The target is a beta-lactamase from Campylobacteraceae: MKKITKILVFSIPIFFLGCTAQNQGVKPSATTQSGKQDSQIVQKATTNLAQICDGLSIADCAYKGDKFYNQGDFRSAIYAYDTNCARQDVNSCLKMAKMFEKGEGVSVSKAAALDIYERACYSGNTPSCKDMQRLQK

The starting binder is a nanobody, numbered sequentially along its chain: QVQLQESGGGLVQAGGSLRLSCAASGTTSTIILTGWYRQAPGKEREFVATIEDDGSTDYADSVKGRFTISRDNAKNTVYLQMNSLKPEDTAVYYCAVAALGFGVKEYWGQGTQVTVSS

The two are predicted to dock like this:
Amino acid sequence: MKKITKILVFSIPIFFLGCTAQNQGVKPSATTQSGKQDSQIVQKATTNLAQICDGLSIADCAYKGDKFYNQGDFRSAIYAYDTNCARQDVNSCLKMAKMFEKGEGVSVSKAAALDIYERACYSGNTPSCKDMQRLQK
Amino acid sequence: QVQLQESGGGLVQAGGSLRLSCAASGTTSTIILTGWYRQAPGKEREFVATIEDDGSTDYADSVKGRFTISRDNAKNTVYLQMNSLKPEDTAVYYCAVAALGFGVKEYWGQGTQVTVSS
């Protein structure tokens, strides 16, 4: 599919998704994305990548992500892995973390990779604890 | 959780310049896209410019050649340099980011007013 550049109608009052941010001289209109009309910034970034695994099982999404990765389409791959990671597929989270370490589909970010390994480690994935410790050095 | 703080808005005469800043704080390490959007009274919010984490930029046709988006990674701050301002540029300007990590999330600032007088 093609990239979609759309102007969103943004007429929705703020709904709380938690606490309201209280920053100096800043008052949140929409500090955290809500389930409103659509995700404008994500649609602008890449066509349908936020929806790359809509309707797919974790297994089918993982297969799709691996296919994109093996084809060198790292941007599509990391979105598929991130979608699965949101569904608690730890293997996809770890693949995404490795991609942050290597700068595949994203800029290199040791900090992003470390965040993912830390969360996986503390959720019981013991191999991630080794990756966490390696990046903490 | 990402917080965005815009600054740099104000009143300027047509033909003038302003530089907007969007400072990001919180868990910013997975931000992959930052953008500027604007909304004039009674109109729909519209895209202005984006910058991806690899430095790639995109602009709305109405601002090409006049506006430049840039990023300072050390400060976690994205800028919008607005030159040759026109009354039609009058709007509230919003900074927004998309971040990866356990699902894509979108965060928005509260906006900063830009008013261009004739």

Every structure and binding outcome here is a prediction from a modeled interface, not a measurement.

Is the G103R, K105A variant predicted to bind better than the starting design? In the binder's CDR3, Gly103 hydrogen-bonds through its backbone to target Asp82, while Lys105 has no lasting contact.

Result: No, it is predicted to be far worse, and the model cannot place it reliably. A side chain at 103 may disrupt a close backbone approach to Asp82, though either substitution could be responsible.

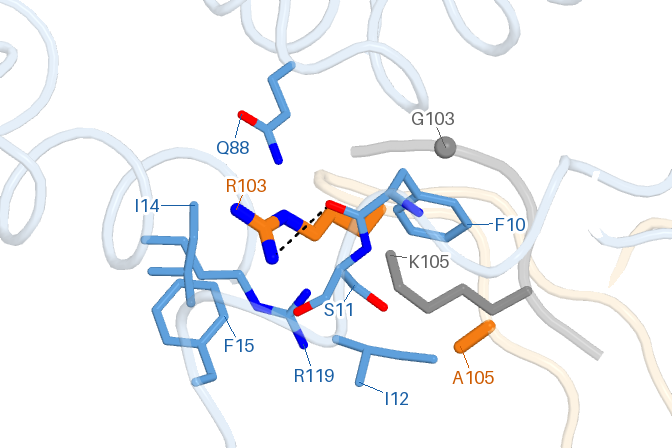
G103R and K105A with target Gln88 and Arg119, showing old side chains in gray, new ones in orange and target residues in blue. Only one of the repeated predictions is pictured each time, with dashes for its possible hydrogen bonds; the description keeps to bonds found in a majority of the models.

What would you expect I32V with G103P to do to binding? Binder Ile32, in CDR1, rests against target Tyr79, and Gly103 bonds to Asp82.

Result: Probably weaken it greatly, as no dependable complex emerges. Proline lacks a backbone NH and restricts the loop's shape, which could undo the Asp82 bonds. Valine may also reach Tyr79 less well.

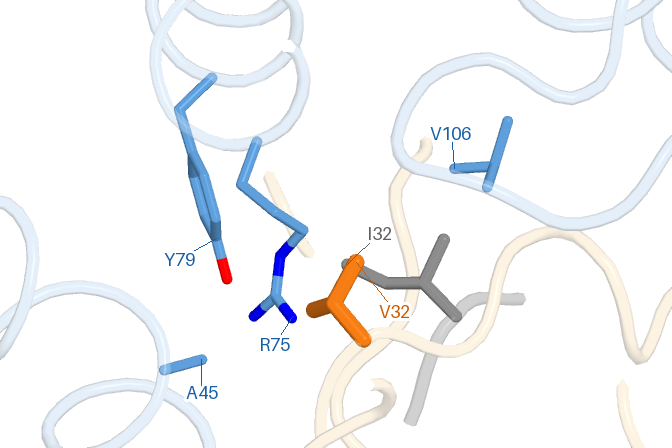
I32V with target Arg75, Tyr79 and Val106.

Do F102V and G103K reduce the binder's affinity? Like Gly103, CDR3's Phe102 bonds to target Asp82 through its backbone, and its ring lies against target Cys85, Cys93, Ile116 and Arg119.

Result: Yes, predicted affinity falls sharply, and the binding position is uncertain. Valine probably covers too little of the ring's patch, and Gly103 is again lost.

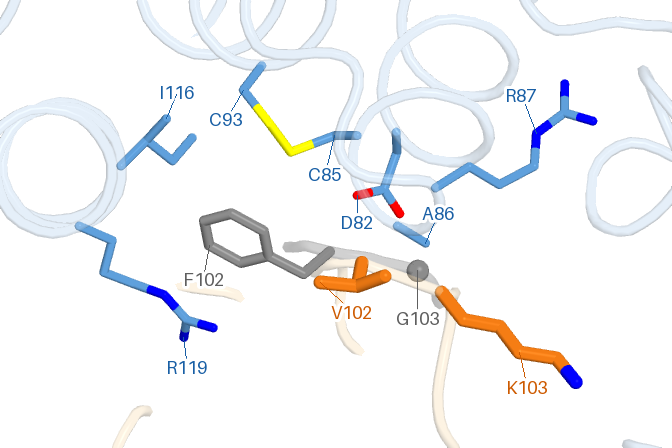
F102V and G103K with target Asp82, Cys85, Ile116 and Arg119.

Is the L33G, F102W variant predicted to be the better binder? Leu33, in CDR1, touches target Ile41 and Ala45, and Phe102 occupies the patch beside target Cys85.

Result: No, it is predicted to be worse, and it docks differently. Trp102 keeps the Asp82 bond and contact with Cys85, Cys93 and Arg119, but misses Ile116. Gly33 has no steady partner. The loss may come from the missing leucine, the bulkier ring or both.

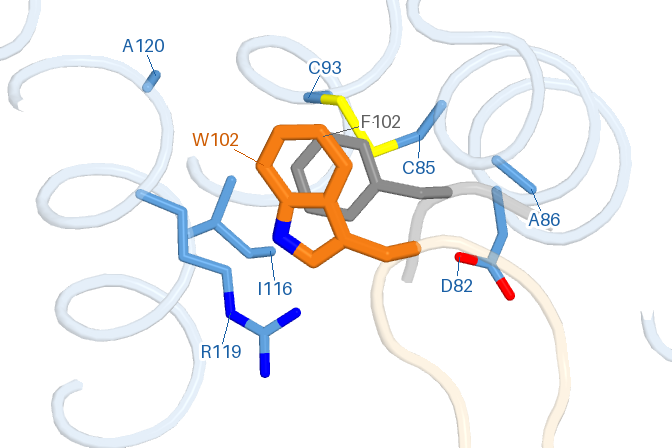
F102W with target Asp82, Cys85, Cys93, Ile116 and Arg119.

What might G35Y with E106R do to binding? Gly35, in CDR1, only grazes target Ile41. Glu106, in CDR3, touches target Ser39 and Ile41 and hydrogen-bonds to the backbone of Ile41 and Val42.

Result: Probably weaken it. The binder shifts, bringing Tyr35 against target Ala45. Arg106 touches Val42 but loses the hydrogen bonds and sits near target Lys27, which likely repels it. Binder Thr30 and Leu100 also lose contact with target Phe100 and Tyr79, respectively. The starting design remains the best so far.

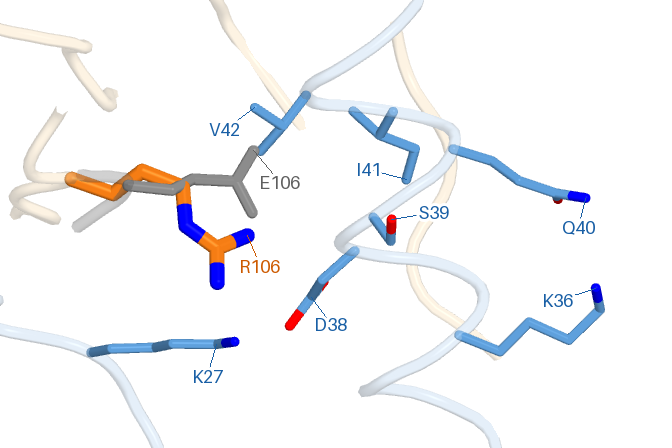
E106R with target Lys27, Ser39, Ile41 and Val42.

Do T28V and A98E reduce affinity? Thr28, in CDR1, has no regular partner, and Ala98, in CDR3, just brushes target Ile41.

Result: No, predicted affinity rises greatly. In a new binding orientation, Glu98 lies against target Tyr79 and hydrogen-bonds to it, while Val28 makes no steady contact. Glutamate's length and carboxylate suit a tyrosine hydroxyl, making it the likelier contributor, although the pair is tested together. Both substitutions carry forward in the best design so far.

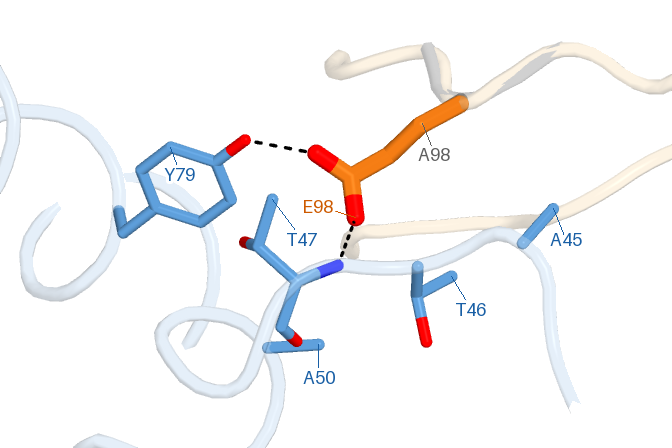
A98E with target Ala45, Ala50 and Tyr79.

Is the G101L, V104P variant predicted to improve on that design? Both CDR3 residues bond to target Asp82 through their backbones, and Val104 also touches target Ala50 and Tyr79.

Result: No, it is predicted to be comparable, and neither substitution is kept. Leu101 retains its bond and reaches target Ala112, Asp115 and Ile116. Pro104 keeps the packing and touches Asp82 but loses its hydrogen bond. A shift also takes binder Ser29 and Thr30 off target Ala112, so gains and losses may cancel.

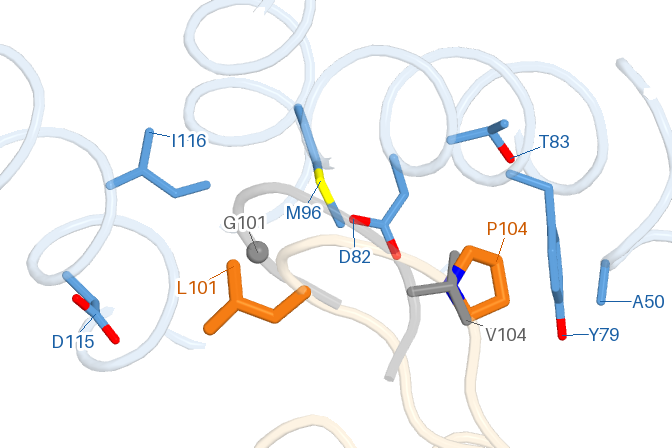
G101L and V104P with target Tyr79, Asp82, Asp115 and Ile116.

How would you expect I32D with E98T to affect binding? Binder Ile32 and Glu98 both lean on target Tyr79, with Glu98 supplying a hydrogen bond.

Result: Probably weaken it greatly. The binder reorients, and Asp32 forms a salt bridge with target Arg75 and a hydrogen bond to Tyr79. Thr98, however, hardly reaches Tyr79 or Val42. The new polar contacts apparently cannot replace what isoleucine and glutamate provided.

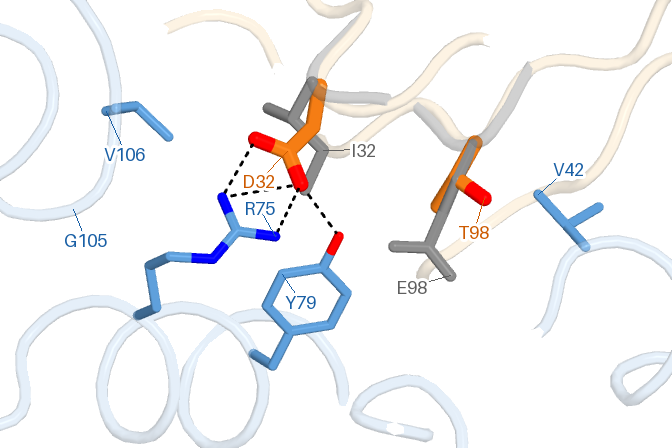
I32D and E98T with target Val42, Arg75 and Tyr79.

Do T30I and E98G reduce affinity? Thr30, in CDR1, touches target Phe100 and Ala112, while Glu98 holds target Tyr79.

Result: Yes, predicted affinity drops steeply, with no trustworthy placement of the binder. Glycine removes the side chain that bonds to Tyr79 and may loosen CDR3. The part played by Ile30 cannot be separated out.

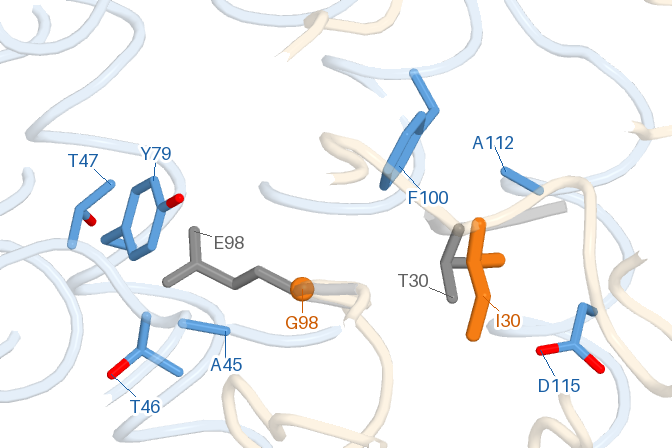
T30I and E98G with target Tyr79, Phe100 and Ala112.

Is the I32V, L100S variant predicted to be the better binder? Binder Ile32 touches target Tyr79, and Leu100, in CDR3, nestles against target Ile78, Tyr79 and Phe100.

Result: No, it is predicted to be far worse, and the model settles on no convincing complex. Small, polar serine probably leaves this hydrophobic patch poorly covered, and shortening residue 32 may add to the loss.

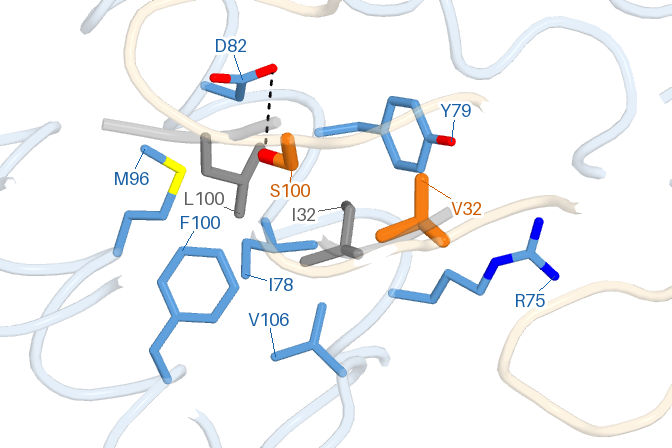
I32V and L100S with target Ile78, Tyr79 and Phe100.

What would E98R with G103K do to binding? Binder Glu98 bonds to target Tyr79 through its side chain, and Gly103 to target Asp82 through its backbone.

Result: Probably weaken it severely. In a changed orientation, Arg98 lies against target Ile41 and Tyr79 without the hydrogen bond. Lys103 only skims target Ala86 and Gln88, forming no salt bridge with Asp82. Losing the bonds at both positions plausibly explains the decline.

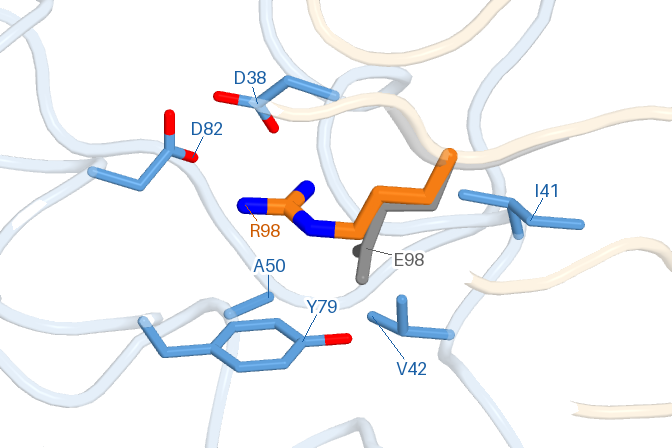
E98R with target Ile41, Tyr79 and Asp82.

Do E98A and G101L reduce affinity? Binder Glu98 engages target Tyr79, and the backbone of Gly101 bonds to target Asp82.

Result: Yes, predicted affinity is much lower. The binder shifts, and Ala98 touches target Ile41 instead of Tyr79. Leu101 keeps the Asp82 bond and meets target Ile116. Because G101L was tolerated alongside V104P, suspicion falls mainly on the loss of Glu98.

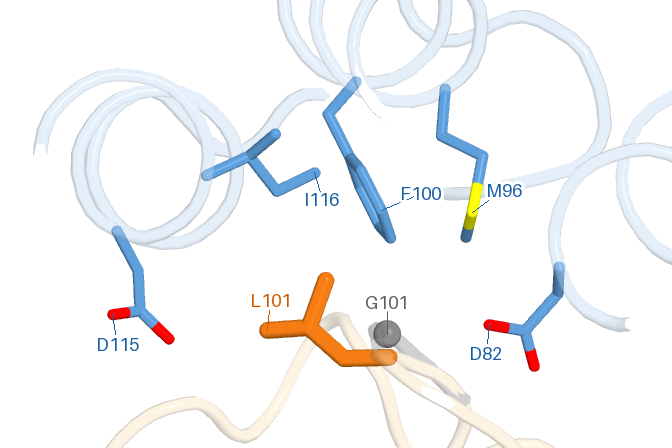
G101L with target Asp82, Asp115 and Ile116.

Is the I32F, F102E variant predicted to be the better binder? Binder Ile32 touches target Tyr79. Phe102 bonds to target Asp82 and now contacts Cys85, Cys93, Ile116, Arg119 and Ala120.

Result: No, it is predicted to be far worse. Phe32 still meets Tyr79, but the binder shifts and Glu98 loses its packing there. Glu102 keeps the backbone bond and gains a salt bridge to Arg119, yet gives up the ring's packing. That charge pair seems a poor trade, though the larger residue at 32 may share responsibility.

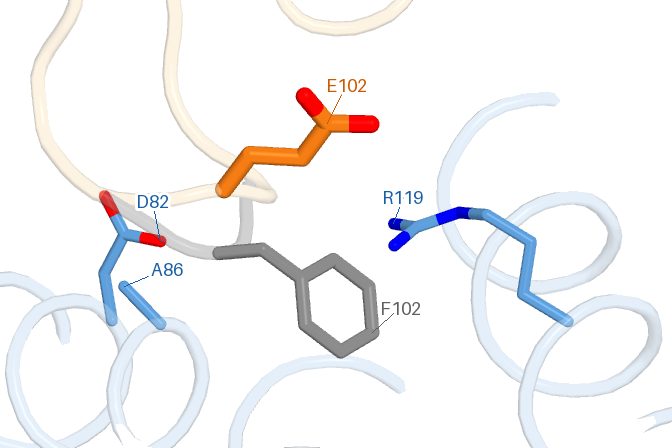
F102E with target Asp82, Ala86 and Arg119.

What would you expect from E98L with L100D? Binder Glu98 bonds to target Tyr79, and Leu100 covers target Ile78, Tyr79 and Phe100.

Result: Probably much weaker binding, with no reliable docking position. Leucine cannot make glutamate's hydrogen bond, and aspartate would put a charge on a hydrophobic patch near target Asp82. Either could be costly.

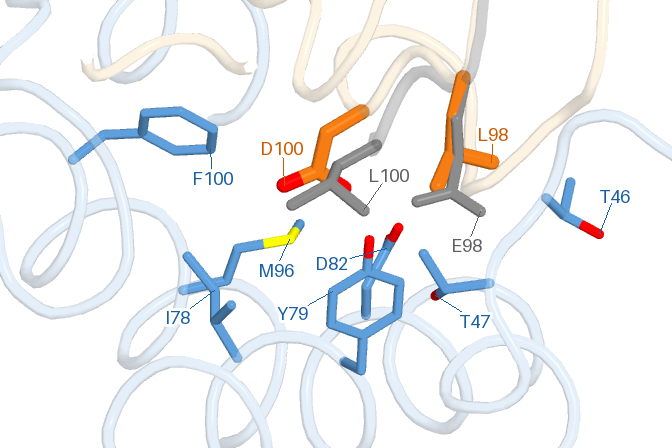
E98L and L100D with target Ile78, Tyr79, Asp82 and Phe100.

Do T30V and F102Y reduce affinity? Binder Thr30 touches target Phe100 and Ala112, and Phe102 spans the patch from target Cys85 to Arg119.

Result: No, predicted affinity increases. Tyr102 keeps the Asp82 bond and packing against Cys85, Ile116 and Arg119. It adds hydrogen bonds to target Asp115 and Arg119 and to the backbone of Asp115 and Ile116. Val30 meets target Phe100 and Val106, and a shift brings binder Val28 onto Ala112 and Ile32 onto Arg75 and Val106. Tyrosine's hydroxyl appears to suit the patch's polar edge, and valine its own nonpolar neighbors, but their contributions are not separable. Both join the best design so far.

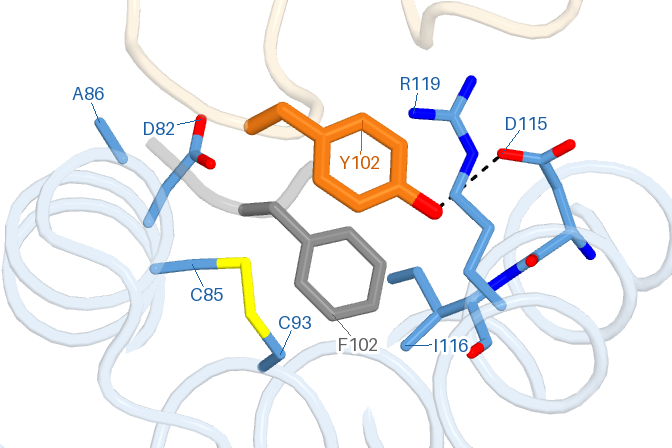
F102Y with target Asp82, Cys85, Asp115, Ile116 and Arg119.

Is the Y59K, E98D variant predicted to improve on that design? Tyr59, in CDR2, has no stable contact, while Glu98 still bonds to target Tyr79.

Result: No, it is predicted to be far worse. The binder docks differently, with Asp98 against target Ile4 and Lys59 unengaged. Aspartate keeps the charge but is one carbon shorter, suggesting that reach matters. An indirect effect of Y59K remains possible.

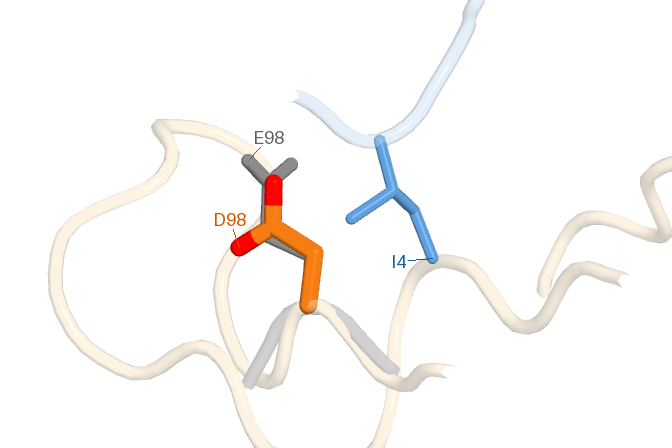
E98D with target Ile4.

The best design overall carries T28V, T30V, A98E and F102Y. Its interface is modeled with confidence, and it is predicted to bind far better than the start: QVQLQESGGGLVQAGGSLRLSCAASGTVSVIILTGWYRQAPGKEREFVATIEDDGSTDYADSVKGRFTISRDNAKNTVYLQMNSLKPEDTAVYYCAVEALGYGVKEYWGQGTQVTVSS

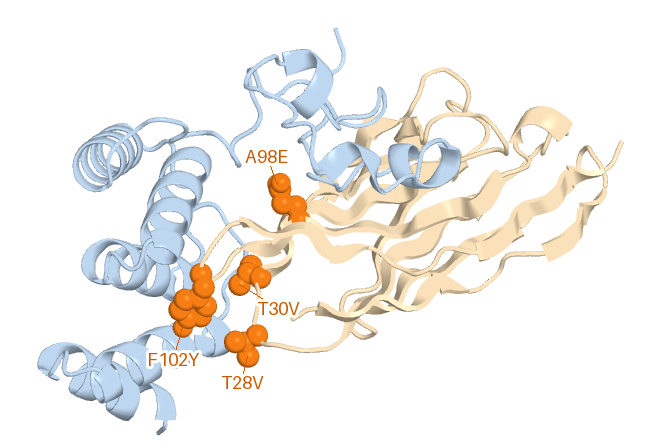
The whole final complex, with the target pale blue, the binder pale orange and side chains that differ from the start as orange spheres.

What does this target want from a binder? The predictions favor a CDR3 fitted to the helix bearing target Tyr79 and Asp82. Binder position 98 favors glutamate, which can reach Tyr79 and bond to it. Position 100 favors hydrophobic leucine against Ile78 and Tyr79. The backbone of binder residues 101 to 103 holds Asp82, with glycine preferred at 103, while leucine at 101 and proline at 104 are tolerated together. Position 102 favors an aromatic ring, best of all tyrosine, which combines packing with hydrogen bonds around target Asp115 and Arg119.

Around this core, the favored design places nonpolar Val28, Val30 and Ile32 against target Ala112, Phe100 and Val106, respectively. Binder Glu52 and Asp53 form salt bridges with target Arg75, though neither is varied here.

The predictions argue against replacing binder Glu98 or Gly103, putting small or charged residues at 100 or 102, bringing a positive charge near target Lys27, and trading packing for a salt bridge. Since every round pairs two substitutions, these preferences remain inferences, best supported where they recur.